The starting design was an 82-residue helical minibinder that laid its second and third helices against a UVR domain-containing protein from a Spirochaetota bacterium. All structures and binding effects described here were computed, not measured.

Target sequence: MLQYRPYIRRMNAISKAMVLLGKEDTSRAMKELEKGMADIEALPPVSTAIFEFEKIRSIQHISQVISQMKSAESGSQVMKGFKERLSEELSRAIESEDYERAAGIRDRLRKLS

Starting binder sequence: MSLIELARKIKRRVRRFRRKHGPDDPRVRDYETLVDALIVALDHNEEAEKRIKSPKNKRIYRILKKFFYQSVREFYDDIKNL

A model of the two together, with the target as the first chain:
Amino acid sequence: MLQYRPYIRRMNAISKAMVLLGKEDTSRAMKELEKGMADIEALPPVSTAIFEFEKIRSIQHISQVISQMKSAESGSQVMKGFKERLSEELSRAIESEDYERAAGIRDRLRKLS
Amino acid sequence: MSLIELARKIKRRVRRFRRKHGPDDPRVRDYETLVDALIVALDHNEEAEKRIKSPKNKRIYRILKKFFYQSVREFYDDIKNL
């Protein structure tokens, strides 16, 4: 068991994150992955090639998962920022009674939904 | 090959290894613990996917599922010649 501890911790971390995604709790899912990686780093060493291989592979694997999740989240944040700017322009257009511009902005926001 | 089919192959290989080497072999304990963890994870993951409604979270879930499958595939590849 000792030499496969890195693999087991990786599987547990990913599985817990998947369950948390089922609850739509992406923040806790990310924290479980980060905790899993830290736990693997902290494992007492076992003098086998399998342990070292699984430790390196599991840390790299979880790191890639975290990176891809952050990339997916950043893309959503950029779109949110763009939508916020469009909503501000819509409000300004309405305040200025520029209803032609307001209608154009509203159409753009509808397309982004 | 589906994840369930892969898990069945892993379980069959570990059961055969247990018969050959006995339940007290440390490697048998390691492999059985891995199989048990795999089965629990499969049960939990299947139900979790059905509850996701957010398109963003479905995309994130598919990323997790891809890496989970890759991890199970690695285990099978390690033990398929036992």

Binder helix 2 ran along the target from M1 to M18. Helix 3 presented I60, L64 and F68 to a hydrophobic surface that included target M18, L21 and M69, while binder E74 formed salt bridges with target R10 and R57.

## Variant 1: I52->V and D78->E

Binder loop residue I52, beside target L21 and G22, became valine, and D78, which paired with target R57 near E54, became glutamate. The modelled interface improved, and both changes were kept. V52 retained L21, while E78 traded the salt bridge for a hydrogen bond to target Y4. Its longer reach may have helped, but neither change was tested alone.

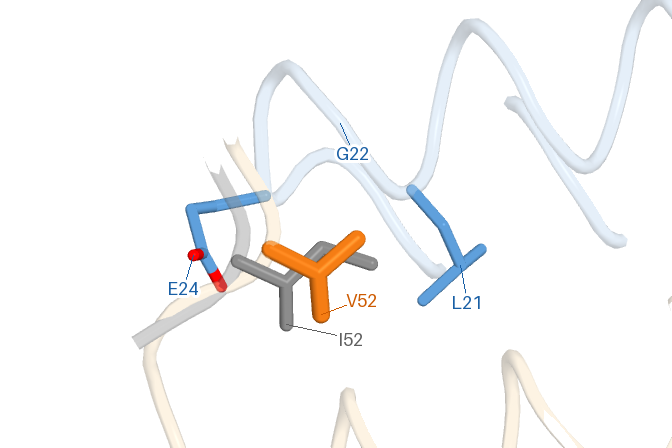
Binder I52->V, with the old side chain gray, the new one orange, and target L21, G22 and E24 blue. The close-ups each come from a single predicted structure, whose polar contacts are dashed; the text counts only contacts that most of the models share.

## Variant 2: L34->F and K66->Q

Phenylalanine replaced L34, which touched target M1, Y4, Y7 and I8, and glutamine replaced K66, which hydrogen-bonded to target Q68. By the score, this variant was inferior to the running best. F34 met only target I8 and M11, and Q66 had no steady partner. Either a poorly fitting ring or the lost bond could have been responsible.

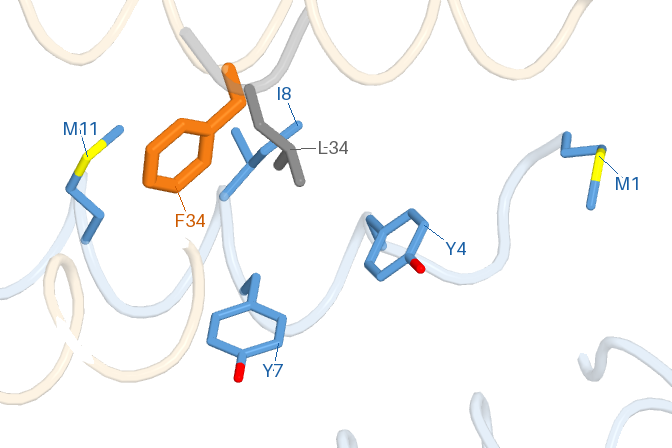
Binder L34->F beside target M1, Y4, Y7, I8 and M11.

## Variant 3: N57->K and E74->D

N57, hydrogen-bonded to target E24 and T26, became lysine, while E74, paired with target R10 and R57, became aspartate. The result was about level, and neither change was kept. K57 bonded to the backbone of target L21 and E24, and D74 preserved both salt bridges, suggesting an exchange of comparable interactions.

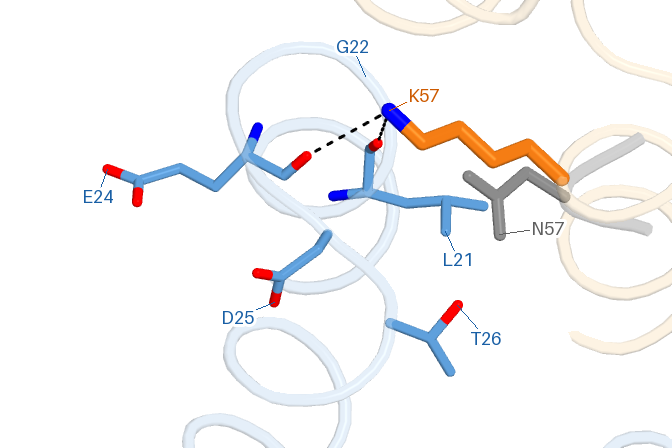
Binder N57->K near target L21, E24 and T26.

## Variant 4: I60->L and F67->A

In helix 3, I60, against target L21 and M69, became leucine, and F67, against target H61, Q64, V65 and Q68, became alanine. Superior by the score, this variant became the running best. L60 kept both partners, A67 only grazed the target, and binder L64 now reached target L33. Removing the ring may have let the helix settle, although leucine could also have contributed.

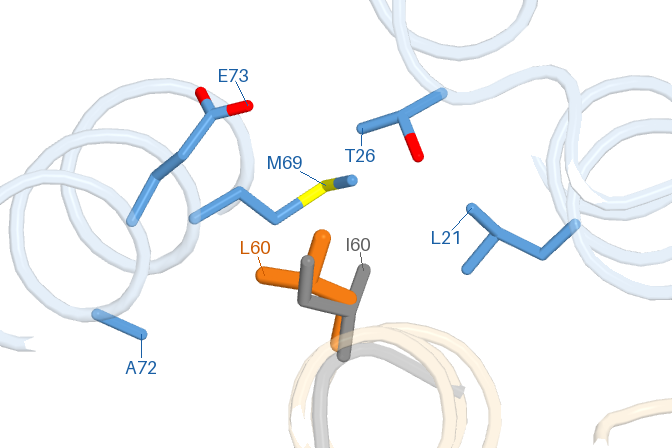
Binder I60->L among target L21, M69, A72 and E73.

## Variant 5: R51->K

R51, at the end of helix 2 against target G22, was changed to lysine. The modelled interface was essentially unchanged, so arginine stayed. Lysine touched the same glycine, as might be expected of another long, positive side chain.

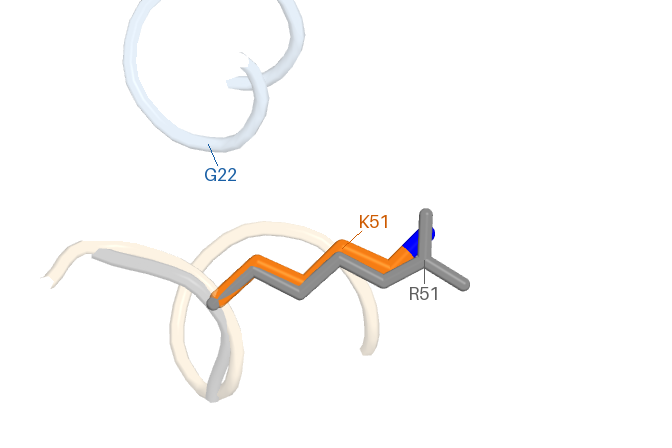
Binder R51->K next to target G22.

## Variant 6: E74->R

Arginine replaced E74, the partner of target R10 and R57. The modelled interface deteriorated. R74 touched target F53 and paired with target E54, but gave up both original salt bridges and brought a positive charge close to R57. The new pairing probably could not offset those costs.

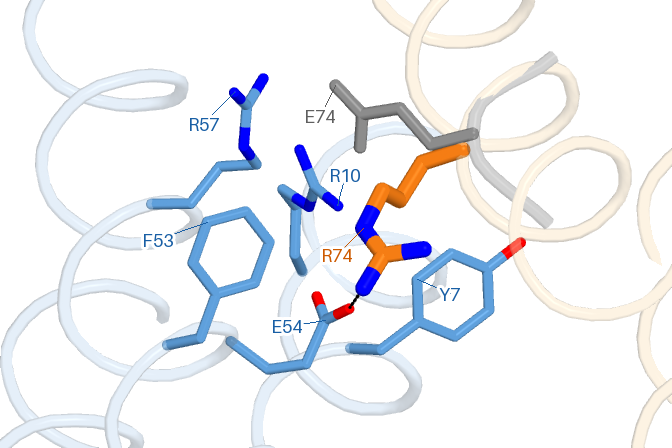
Binder E74->R with target R10, F53, E54 and R57.

## Variant 7: A67->L

A67, in faint contact with target I14, H61 and V65, became leucine. This proved far inferior by the score. L67 rested against H61 and V65, while binder L34 lost target Y7 and binder I63 lost target M69. Extra bulk here may have disturbed the seating of both helices.

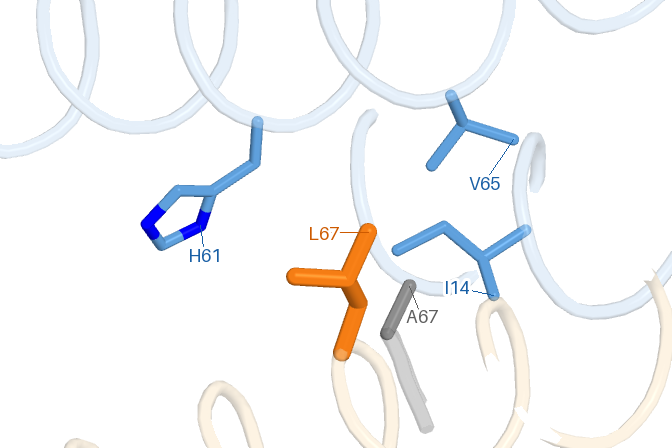
Binder A67->L facing target I14, H61 and V65.

## Variant 8: Y31->A and L60->P

Y31, which brushed target Y4, became alanine, and L60, against target L21 and M69, became proline. Together they made the modelled interface deteriorate. A31 remained marginal, and P60 scarcely reached either partner. Proline lacks the backbone hydrogen used in helical bonding, making it the likelier cause, though its effect was not isolated.

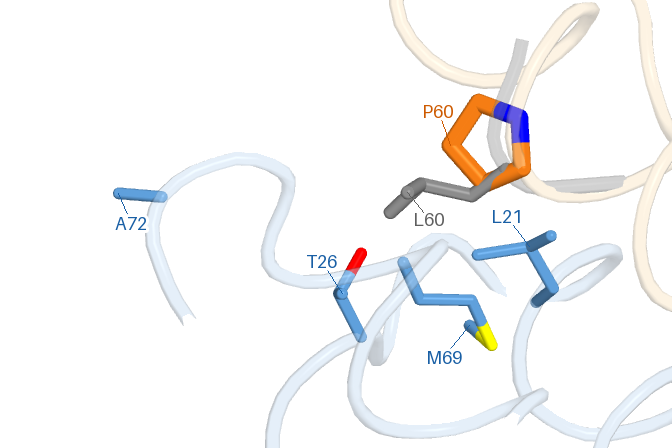
Binder L60->P near target L21, T26, M69 and A72.

## Variant 9: R51->N and K56->H

Asparagine replaced R51 beside target G22, and histidine replaced K56, which formed a salt bridge with target E73. The score scarcely distinguished this variant from the running best, which stood. N51 kept G22, while H56 lay against target E73 and S76, perhaps compensating for the lost charge pair.

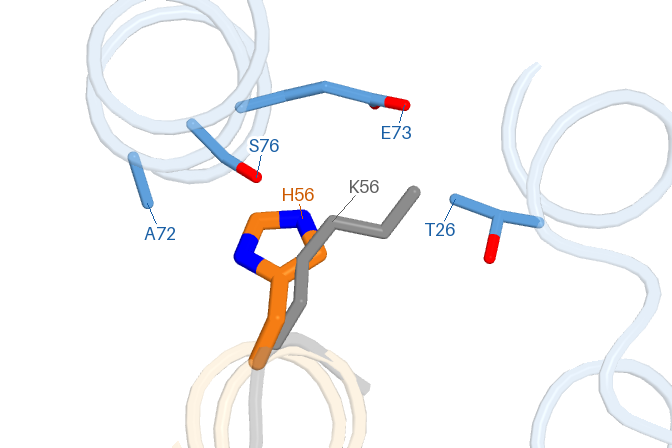
Binder K56->H alongside target A72, E73 and S76.

## Variant 10: Y61->L

Y61, lying over target M18 and L21, was changed to leucine. The modelled interface improved, giving a new running best. L61 touched only M18, which binder A48 now reached too. A smaller hydrophobic side chain plausibly let neighbouring residues close around this methionine.

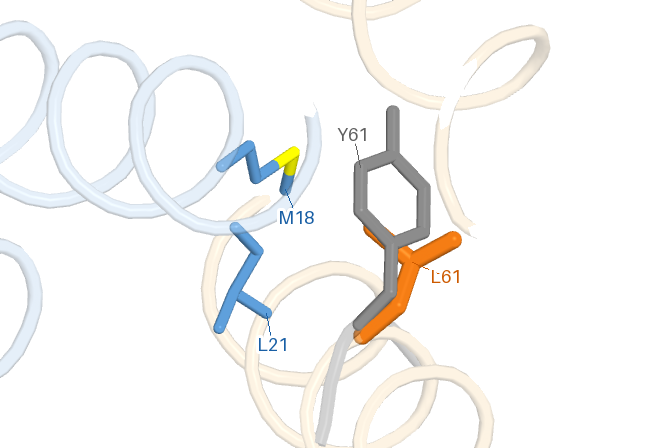
Binder Y61->L beside target M18 and L21.

## Variant 11: L64->K

Lysine replaced L64, which nestled among target I14, A17, M18, L21, L33 and M69. The modelled interface deteriorated sharply. The binder shifted on the target, leaving K64 against target I8. The cost of burying a charge in a hydrophobic pocket probably drove the rearrangement.

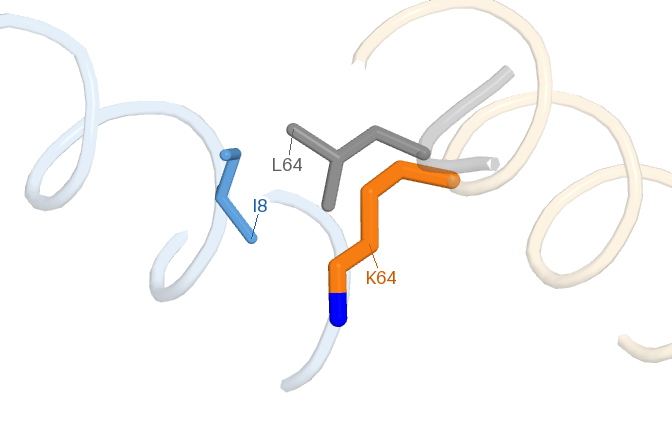
Binder L64->K near target I8, with the old binder laid onto the new pose.

## Variant 12: L34->A and K65->R

L34, against target Y4, Y7 and I8, became alanine, and K65, against target M18, became arginine. By the score, the pair was far inferior. A34 reached only I8, and R65 hardly met M18. Both positions gave up nonpolar contact, so either could have contributed.

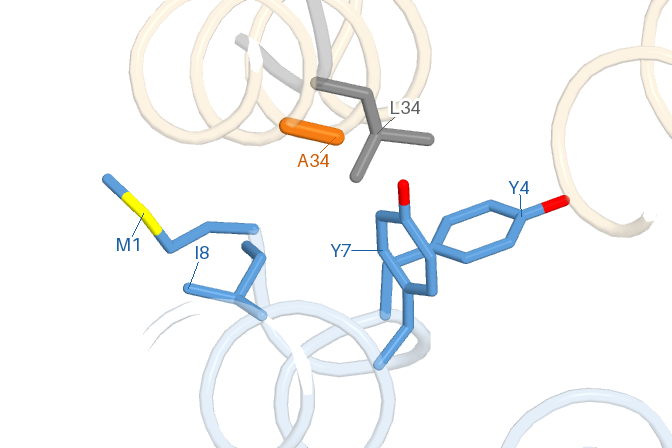
Binder L34->A with target M1, Y4, Y7 and I8.

## Variant 13: F75->N

F75, which only skimmed target Y7, became asparagine. The variant was inferior by the score. N75 actually made fuller contact with Y7, so the local contacts did not explain the result. Further away, binder D30 lost target Q3 and Y4, hinting at an indirect effect.

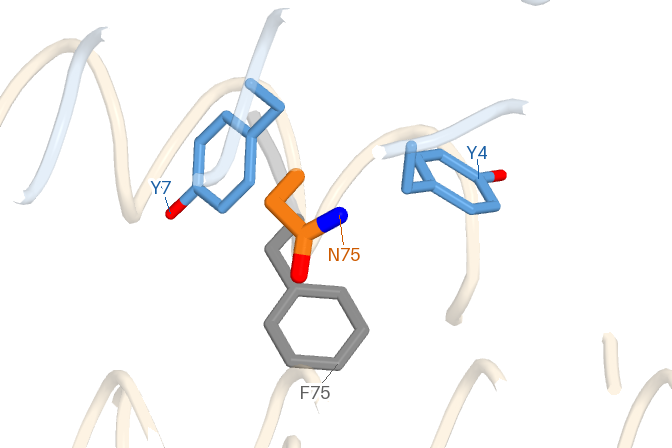
Binder F75->N near target Y4 and Y7.

## Variant 14: L61->W

Tryptophan replaced L61 against target M18, and the modelled interface deteriorated. W61 added target L21, but binder A48, V52 and L64 lost target M18, L21 and I14, respectively. Like the original tyrosine, the large ring may have held its neighbours away.

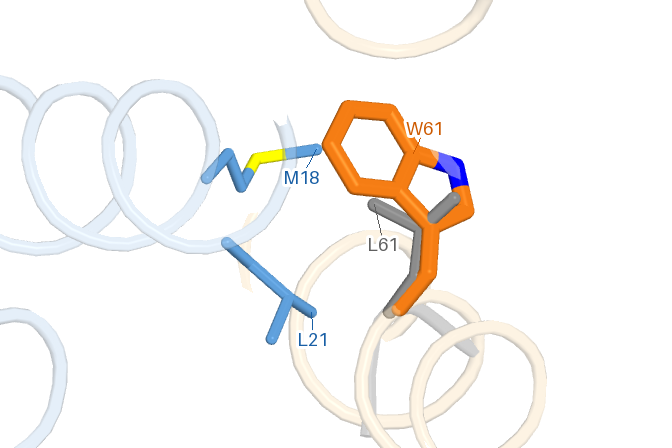
Binder L61->W facing target M18 and L21.

## Variant 15: I63->Q and E74->Y

I63, against target Q68 and M69, became glutamine, while E74, paired with target R10 and R57, became tyrosine. A large deterioration of the modelled interface followed. Q63 hydrogen-bonded to Q68 but lost M69, and Y74 leaned on target F53 and R57 without salt bridges. Lost hydrophobic contact and lost charge pairing may both have mattered.

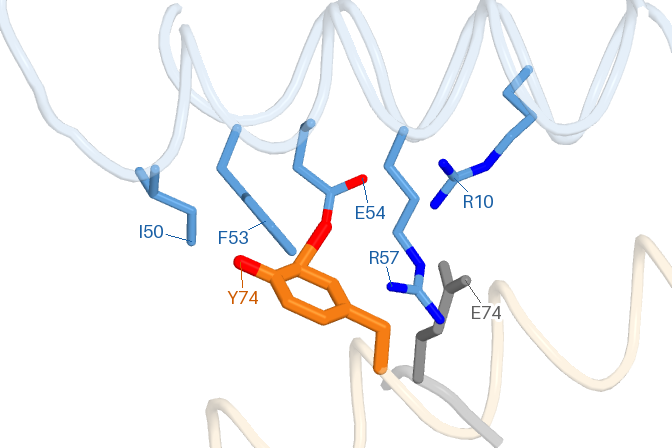
Binder E74->Y among target R10, F53, E54 and R57.

## Variant 16: T33->V

T33, touching target M1 from helix 2, became valine. The two designs were comparable by the score, and threonine stayed. The similarly shaped valine kept M1, suggesting that the hydroxyl contributed little.

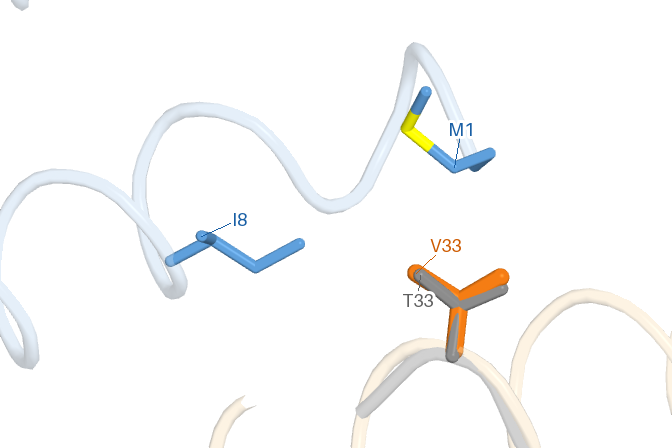
Binder T33->V beside target M1 and I8.

## Variant 17: R51->D and A67->V

Aspartate replaced R51 beside target G22, and valine replaced A67, which lightly touched target I14, H61 and V65. The combination was inferior by the score. D51 kept G22, while V67 engaged I14 and V65 more fully. Crowding at 67 would fit the earlier leucine result, but the charge reversal at 51 could not be excluded.

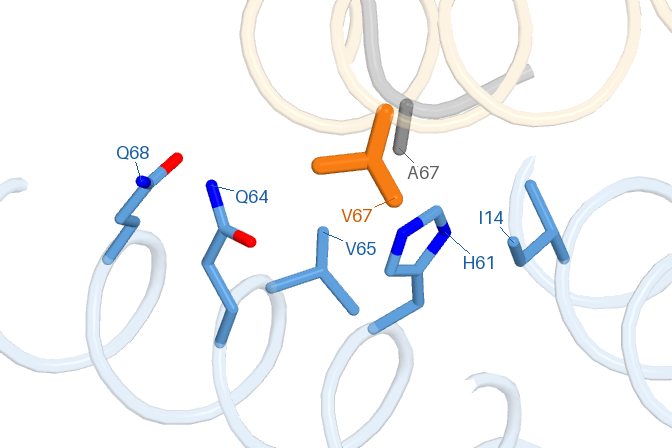
Binder A67->V with target I14, H61 and V65.

## Variant 18: I63->N

I63, resting on target Q68 and M69, became asparagine. The modelled interface deteriorated greatly. N63 lost M69 and only brushed Q68. As with glutamine, a polar amide seemed a poor substitute for isoleucine's hydrophobic surface.

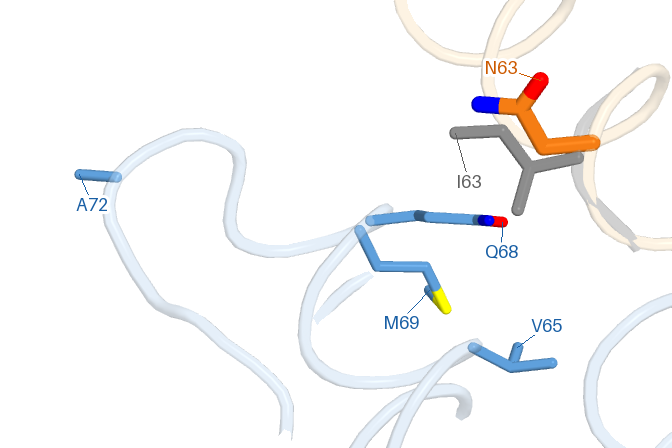
Binder I63->N near target V65, Q68, M69 and A72.

## The resulting design

Variant 10 was the overall best, far superior to the start by the score, with a confidently predicted interface. It carried I52->V, I60->L, Y61->L, F67->A and D78->E.

Final binder sequence: MSLIELARKIKRRVRRFRRKHGPDDPRVRDYETLVDALIVALDHNEEAEKRVKSPKNKRLLRILKKAFYQSVREFYDEIKNL

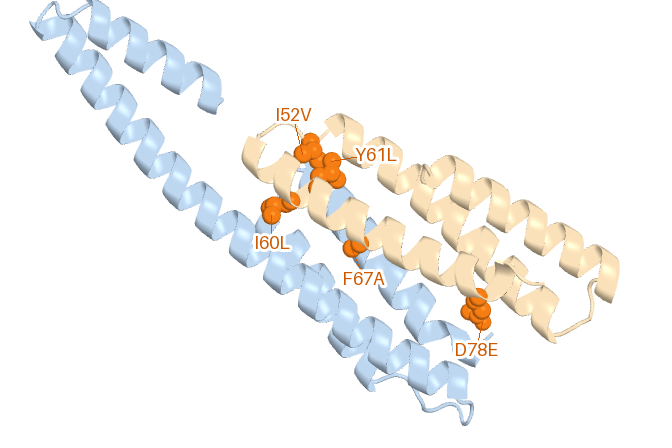
The final complex, with the target pale blue, the binder pale orange and the changed side chains as orange spheres.

The predictions favoured a hydrophobic face on binder helix 3, with L64 in the pocket around target M18, L21 and M69, flanked by L60, I63 and F68. Fit appeared to matter more than bulk: leucine was preferred to aromatic rings at binder position 61, and alanine to larger residues at 67. Beyond this core, they favoured an acid at binder position 74 facing target R10 and R57, phenylalanine over asparagine at 75 and, on the evidence of paired changes, leucine at 34. Binder positions 33 and 51 tolerated conservative replacements. For predicted binding, the changes to avoid were a charge at 64, polar amides at 63, added bulk at 61 or 67, loss of the acid at 74 and, probably, proline at 60.